Student: The target is a DUF4303 domain-containing protein from Bacteroidota: METQDIYTTALNAMLEKAIKRMNEEHPNFVIYTASIWTDKDAKVSAISFDSKENALQKIEKSNEWDRKKYEKFLAEGDLEQAELFKPEESDRFYNPADFEWASFEECEHETVPVKWYLAIKKFGKSAFEKIVQTANIDKEKFELGVNSNSDWYDKSWSVNK

The starting minibinder is: MLTEEDVEEAAARVRRETGDEEKAEYFRSSALFSRRLGLPALPRGVPKSIRQIYEEAVAELAQ

Predicted complex (target, then binder):
Amino acid sequence: METQDIYTTALNAMLEKAIKRMNEEHPNFVIYTASIWTDKDAKVSAISFDSKENALQKIEKSNEWDRKKYEKFLAEGDLEQAELFKPEESDRFYNPADFEWASFEECEHETVPVKWYLAIKKFGKSAFEKIVQTANIDKEKFELGVNSNSDWYDKSWSVNK
Amino acid sequence: MLTEEDVEEAAARVRRETGDEEKAEYFRSSALFSRRLGLPALPRGVPKSIRQIYEEAVAELAQ
Repeated sequence: METQDIYTTALNAMLEKAIKRMNEEHPNFVIYTASIWTDKDAKVSAISFDSKENALQKIEKSNEWDRKKYEKFLAEGDLEQAELFKPEESDRFYNPADFEWASFEECEHETVPVKWYLAIKKFGKSAFEKIVQTANIDKEKFELGVNSNSDWYDKSWSVNK
Repeated sequence: MLTEEDVEEAAARVRRETGDEEKAEYFRSSALFSRRLGLPALPRGVPKSIRQIYEEAVAELAQ
């Protein structure tokens, strides 16, 4: 009740600072992915931003690690093993710790509400809309994701749906 | 829940199977963080080939 309002107010203040800083400090940076996440135990939230260029570089690095084994298992006809090493075909990277601007802004919480994961999901929709309206985003592909108690990048919103 | 020792053993497995210290350290740091949060999997940015090692370790605890 009061705790959830304090939590959401802190997230909004963090978001406002992040957008202002990004626009002022990095006006030519095109935001491809944004991530807002809460660490309940550390009582910290953060927002991270990624470019498409960094995302593609991270995906290629991952694919390079596995390429030789993928080709080996294909040549041997071991399709089950080959599947584990198959190159990712995504053009979006989903690990916020490796975004170009990881933890660009943070906020501390005195208390994190028990159902914080519902609150951050509700906040995420409004945050997506605000970023689209006020920041230099990829107008065709921009996406915002938030974490949950199940995944680092769970519920998301994108300009293309 | 995985212990820190469980994560270190899984990271050692990654190192042995890949021969790649950078990949093993990427696994280890991702796994320690996911373990702390109680998550059943690593982020989708971690290569599929080593995400399964974490998931297998979690599944063994369930049995």

Tutor: All structures and binding effects here are computed estimates that only experiments could confirm.

Student: The binder's K48, in helix 3, forms a salt bridge with the target's E83. Does K48→H make a stronger binder, a weaker binder, or no change?

Tutor: No real change is predicted, so the starting design remains the incumbent. H48 rests against the target's L84 and F85, and its backbone hydrogen-bonds to D66. The E83 bridge goes, as does one from binder K23 to target D66, so gains and losses may cancel.

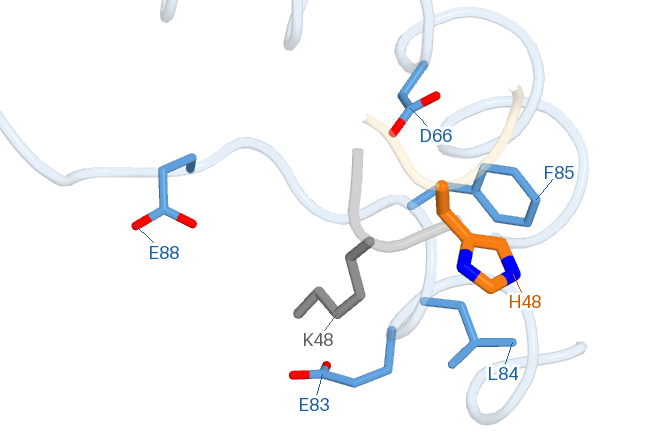
K48→H near D66, E83, L84 and F85, with the old side chain gray, the new one orange and target residues blue. Dashes in these pictures mark polar contacts in a single prediction; some don't hold up in repeat predictions, and the text doesn't count them.

Student: In binder helix 2, K23 touches target W65 and pairs with D66, while Y26 contacts target W65 and hydrogen-bonds to N95 and D98. With K23→L and Y26→W, is binding tightened or loosened?

Tutor: Seemingly neither, as modelled. L23 keeps W65 but has no charge to offer D66. W26 holds the D98 hydrogen bond and lies against the target's K58, K61, S62 and F93. Its broader ring may offset the lost polar contacts.

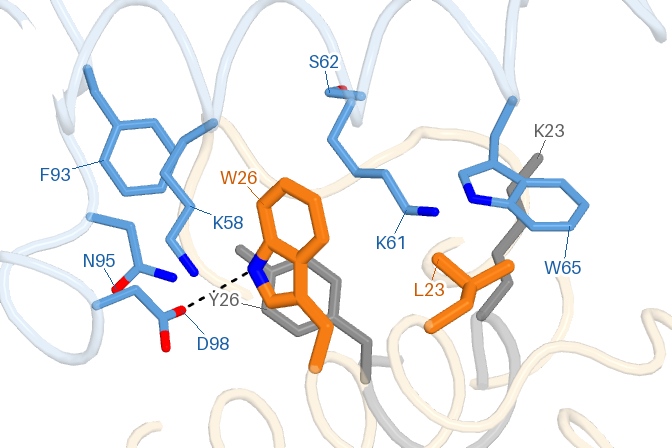
K23→L and Y26→W among target K58, K61, S62, W65, F93 and D98.

Student: The binder's loop residue L39 sits against target S150 and W152. Identify the impact of L39→H on binding strength.

Tutor: Predicted strength decreases. The variant has no reliable placement, so its contacts are unknown. Perhaps the more polar histidine is a poorer partner for W152.

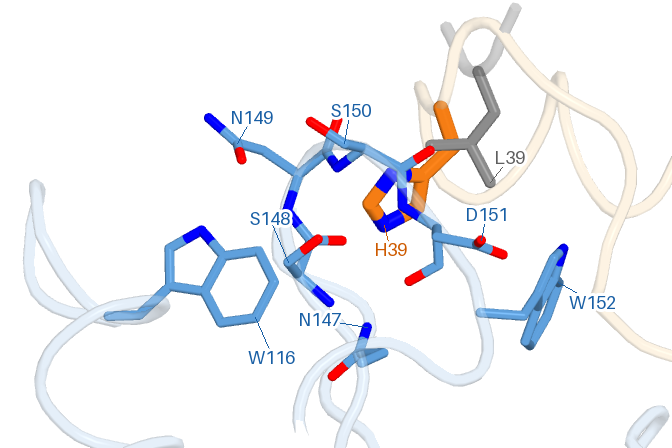
L39→H laid onto the earlier design's pose, near target S150, D151 and W152.

Student: Take G45→K with S49→F. Binder loop residue G45 grazes target F93, Y94 and N95; S49, in helix 3, hydrogen-bonds to target D66 and L84 and touches F85. True or false: this variant binds less well than the incumbent.

Tutor: False; it is predicted to bind far better, and becomes the incumbent. K45 lies along target Y94. F49 gives up D66, keeps the backbone bond to L84, and meets W65 and F85. Covering more aromatic surface plausibly helps, though this pair alone cannot show which substitution matters.

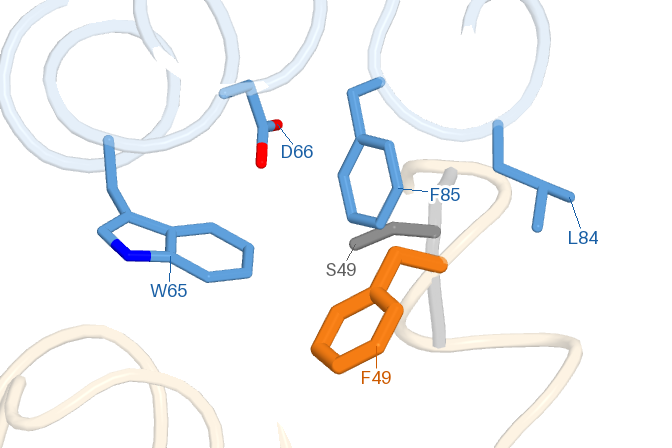
S49→F beside target W65, D66, L84 and F85.

Student: In binder helix 2, S29 now hydrogen-bonds to target D98, and L37 contacts target W37 and W152. What do S29→N and L37→T do to affinity?

Tutor: They sharply reduce predicted affinity, leaving no trustworthy pose. Threonine may be too short for the tryptophans, and both new residues are mediocre helix formers, but either could be responsible.

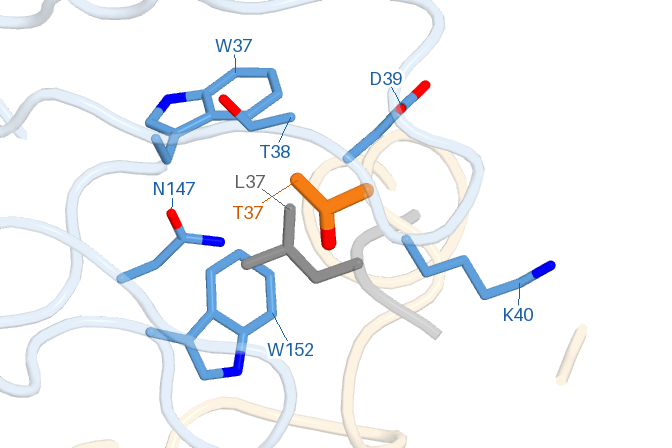
L37→T near target W37, D39 and W152.

Student: The binder's F33, also in helix 2, nestles among target W37, P96, A97 and W152, sharing both tryptophans with binder L37. What's the binding outcome of F33→Y with L37→W?

Tutor: A large computed reduction, with no dependable bound arrangement. Both side chains grow, so crowding is a reasonable guess, though their effects cannot be separated.

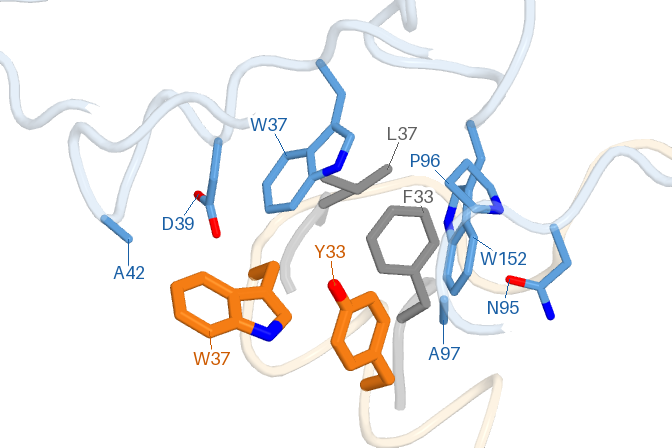
F33→Y and L37→W near target W37, P96, A97 and W152.

Student: F33→V alone shrinks the side chain facing that same patch. Stronger binder, weaker binder, or no change?

Tutor: A much weaker binder is predicted, and its position on the target is uncertain. Valine probably cannot span the hydrophobic surface that the phenyl ring covers.

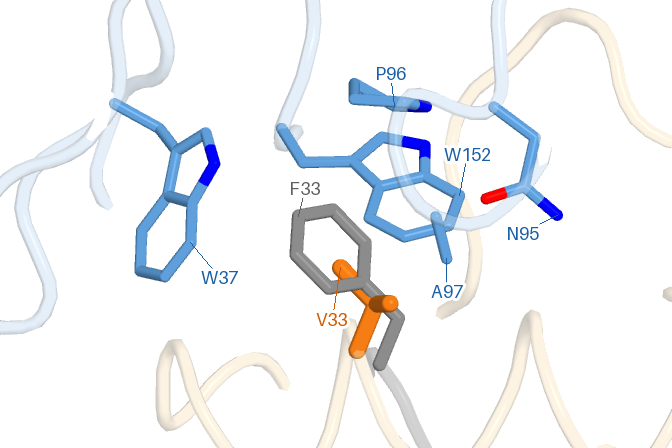
F33→V facing target W37, P96, A97 and W152.

Student: In the incumbent, L39 touches target S150 and D151. With L39→I, is binding tightened or loosened?

Tutor: Loosened, by the look of the prediction. I39 retains both neighbours and also reaches target W152, so the contacts don't explain it. Branching nearer the backbone might suit this loop less well.

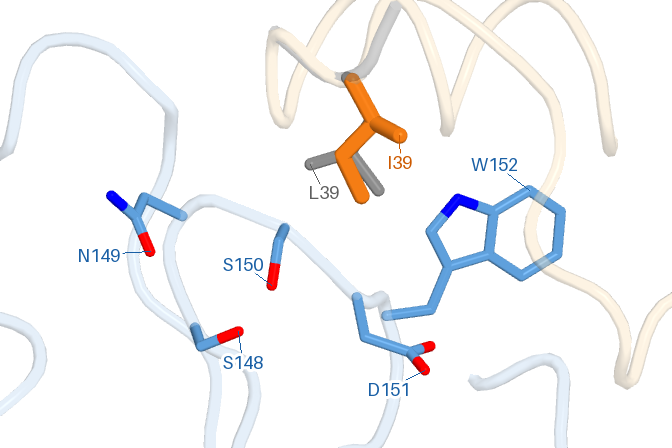
L39→I alongside target S150, D151 and W152.

Student: Binder K45 rests on target Y94, while K48 pairs with target E83 and touches L84. Identify the impact of K45→M with K48→Y.

Tutor: Computed binding strength falls steeply. M45 contacts the target's I59, E88, F93 and Y94; Y48 meets L84 and F85, with a backbone hydrogen bond to D66. However, the E83 bridge disappears, and binder Y26, S29 and S30 lose contacts. Removing positive charges near acidic target residues may cost more than the added packing returns.

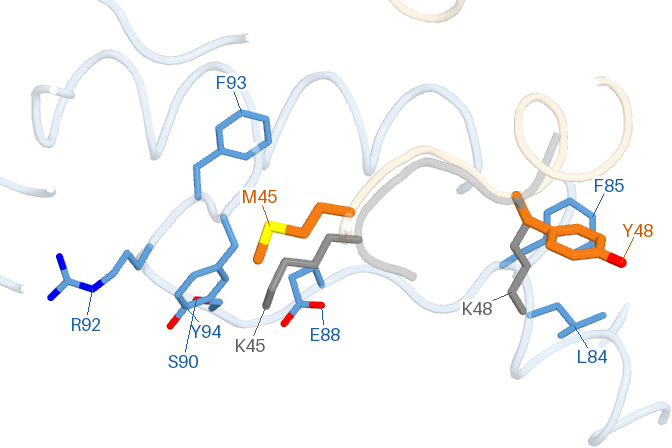
K45→M and K48→Y near target L84, F85, E88, F93 and Y94, with the old binder laid onto the new pose.

Student: Consider D20→A, at a binder loop position that only brushes target W65. True or false: the variant no longer binds as well as the incumbent.

Tutor: False; it is expected to bind better, and A20 is carried forward. Alanine settles against W65. A methyl group likely suits the indole ring better than a carboxylate, which prefers to stay in water.

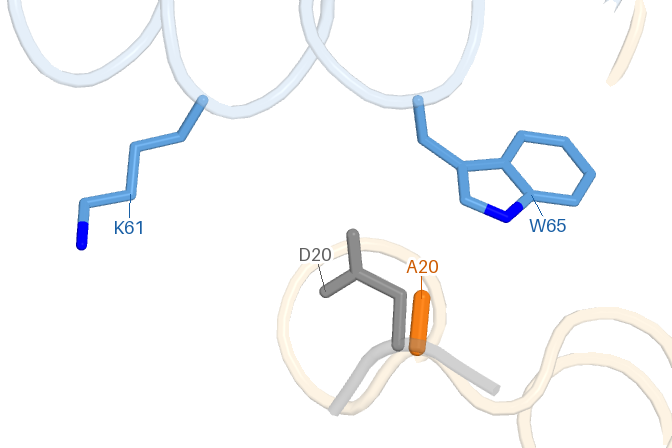
D20→A next to target K61 and W65.

Student: Binder F49 touches target F85 and shares a backbone hydrogen bond with L84. What does reverting it, F49→S, do to affinity?

Tutor: It leaves predicted affinity about the same, so the incumbent keeps F49. Serine preserves both contacts and adds a hydrogen bond to target D66. The ring appears dispensable here, hinting that G45→K supplies much of the earlier paired gain.

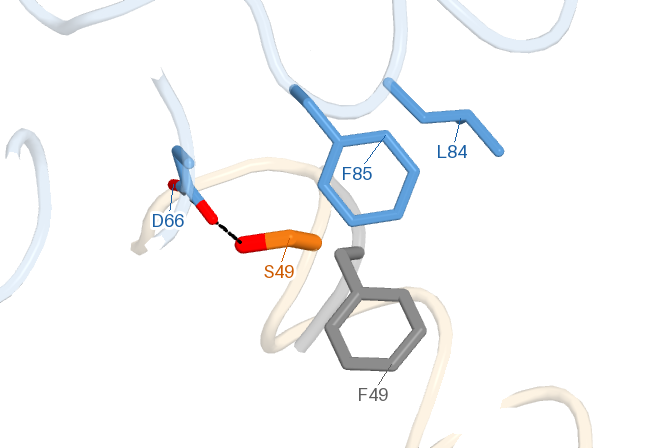
F49→S beside target D66, L84 and F85.

Student: The binder's R35, in helix 2, skims target K40, and its loop residue L42 has no consistent target contact. What's the outcome of R35→W with L42→Y?

Tutor: A large reduction in predicted binding, without a credible pose. The old contacts offer little explanation. Bulky rings might disturb the binder's own packing between helix and loop.

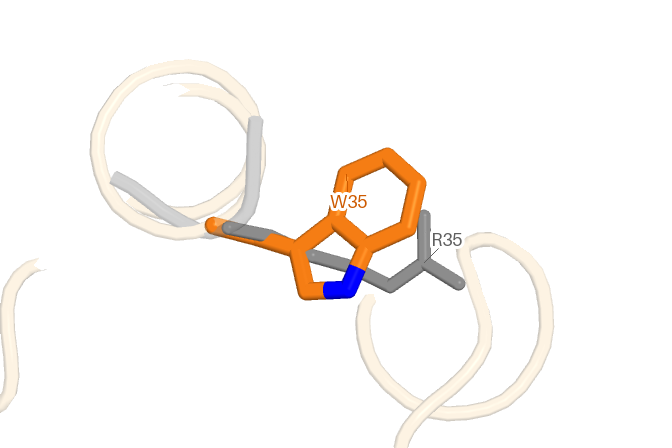
R35→W, with no target residue close enough to draw.

Student: Binder loop residue P43 lies against target D151 and W152. Which bin takes P43→V: stronger, weaker, or unchanged?

Tutor: Far weaker, as computed, and the complex cannot be placed with confidence. Proline restricts the backbone, so it may hold the loop in a shape that fits W152.

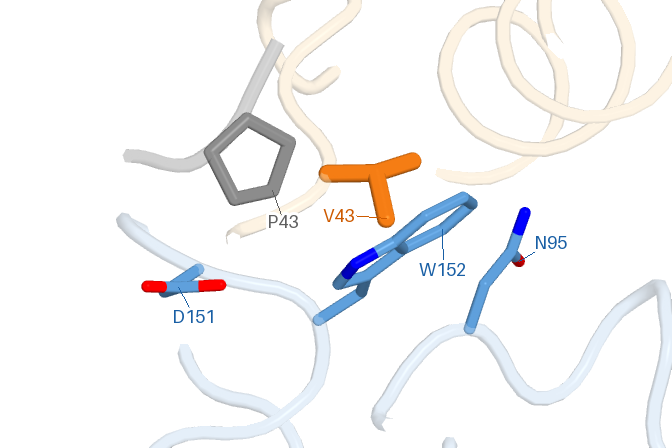
P43→V near target N95, D151 and W152.

Student: The incumbent's F49 still contacts target F85 and the L84 backbone. Does F49→L tighten or loosen binding?

Tutor: It loosens modelled binding greatly. L49 touches F85 but loses the backbone bond, and binder K23 loses its packing with target W65. Phenylalanine and serine both keep the L84 bond, so local geometry may matter more here than hydrophobicity.

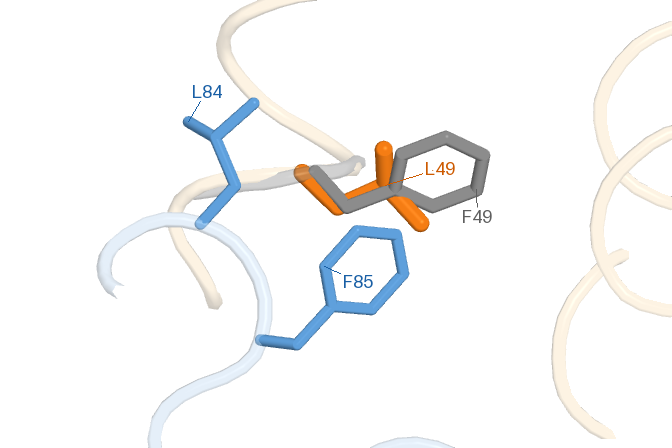
F49→L beside target L84 and F85.

Student: Binder L39 currently contacts target S150, D151 and W152. Identify the impact of L39→Y.

Tutor: Predicted binding strength is essentially unaffected, and leucine stays. Y39 keeps those contacts, adds target N149, and hydrogen-bonds to N147 and the backbones of S148 and D151. Those bonds may merely replace bonds to water, and others vanish, including one from binder R36 to target K40.

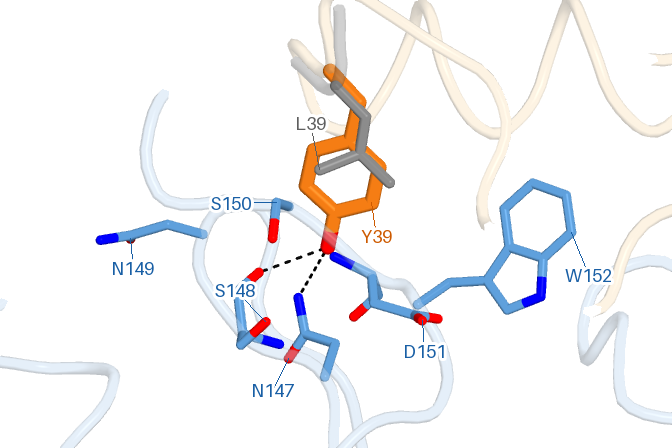
L39→Y along the target loop from N147 to W152.

Student: F33→W enlarges the binder's ring against target W37, P96, A97 and W152. True or false: binding falls short of the incumbent's.

Tutor: True, it is predicted to bind far less well. W33 touches the same residues, so the contacts alone give no reason. With valine also faring badly, the site seems to favor phenylalanine's particular size and shape.

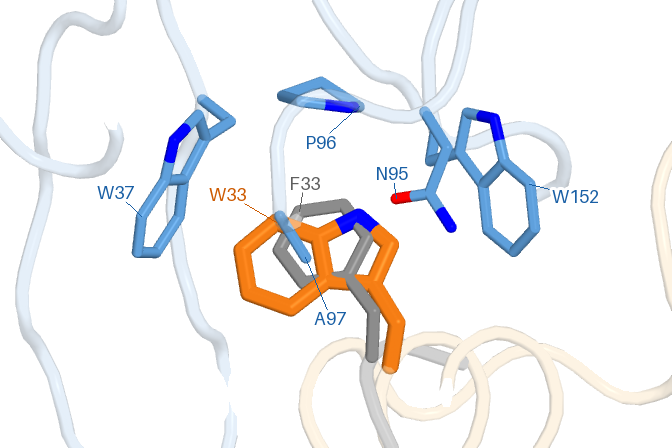
F33→W among target W37, P96, A97 and W152.

Student: S34, in binder helix 2, hydrogen-bonds to target W152. What does S34→A do to affinity?

Tutor: It raises predicted affinity, and this variant becomes the incumbent. A34 makes only glancing contact with W152, but binder L42 now rests on that ring. Alanine may stabilize the helix and let nearby hydrophobic groups settle, outweighing the lost hydrogen bond.

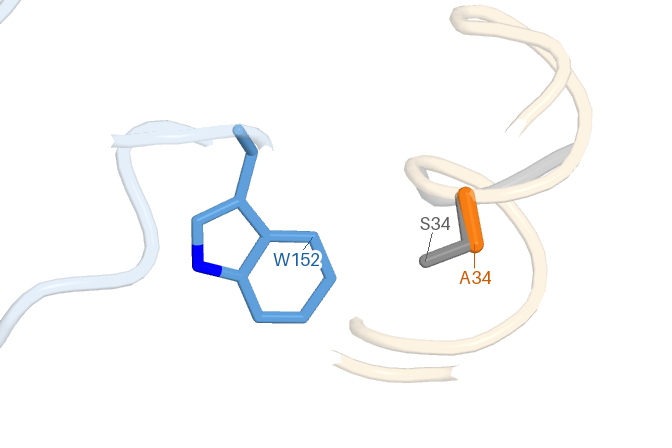
S34→A next to target W152.

Student: Binder K23 hydrogen-bonds to target S62, lies along W65 and forms a salt bridge with D66. What's the outcome of K23→L by itself?

Tutor: A reduction in computed binding. L23 keeps only W65, while binder K48 loses target E83 and F49 loses its L84 backbone bond and F85 contact. Lysine probably suits this spot by offering both a hydrocarbon stem and a charged tip. In the earlier neutral pair, Y26→W or the different background may mask the cost.

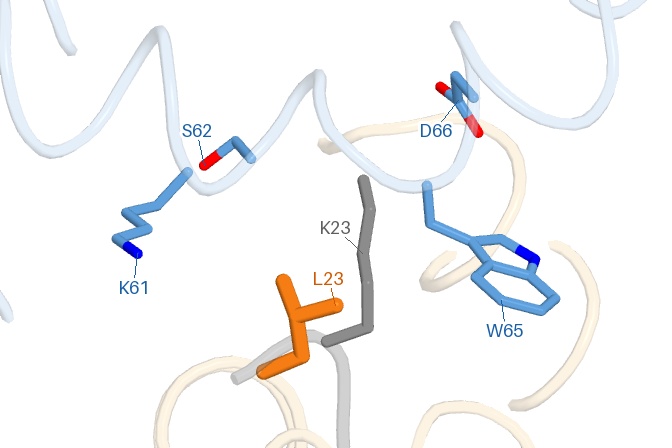
K23→L near target S62, W65 and D66.

Student: Binder A34 scarcely reaches target W152. Sort A34→M: stronger binder, weaker binder, or no change?

Tutor: A much weaker binder in the prediction, with no reliable pose. Since serine and alanine both fit, methionine probably needs more room than this position offers.

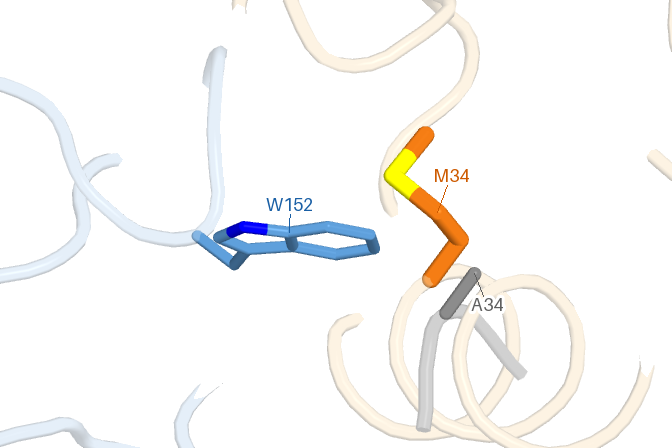
A34→M beside target W152.

Student: Which design ranks best overall?

Tutor: The one carrying D20→A, S34→A, G45→K and S49→F, predicted to bind far better than the start: MLTEEDVEEAAARVRRETGAEEKAEYFRSSALFARRLGLPALPRKVPKFIRQIYEEAVAELAQ

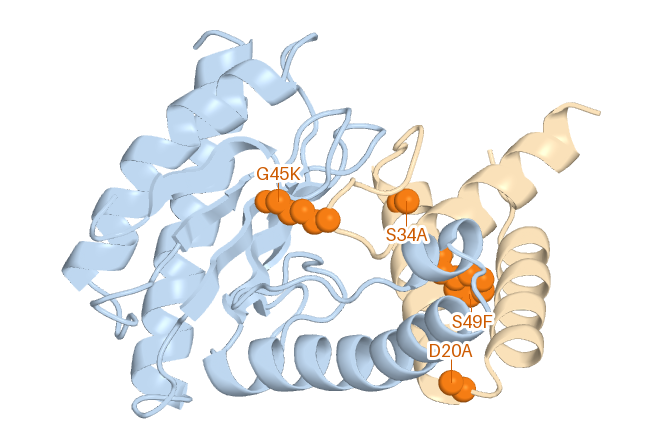
The whole final complex, with the target pale blue, the binder pale orange and side chains that differ from the start as orange spheres.

Student: What does this target want from a binder?

Tutor: The predictions favor closely fitted hydrophobic packing around the target's W152 and W37, supplied by binder F33, L37, L39, L42 and P43. They prefer phenylalanine at 33, proline at 43 and a small alanine at 34. Position 39 accepts leucine or tyrosine more readily than histidine or isoleucine.

Around target W65, they favor alanine at binder position 20 and lysine at 23, which also reaches target D66. Binder K45 on target Y94 and K48 beside target E83 look worth keeping, though histidine at 48 is tolerated in the starting design. At binder position 49, either phenylalanine or serine serves, each keeping the backbone bond to target L84.

The predictions argue against resizing F33, adding bulk at 34, putting leucine at 23 or 49, or exchanging both K45 and K48 for hydrophobic residues. The paired substitutions involving L37 or L42 also fare badly, though the blame is unresolved. Extra contacts alone are a poor guide: on this target, modelled binding can improve with a smaller side chain, even at the cost of a hydrogen bond.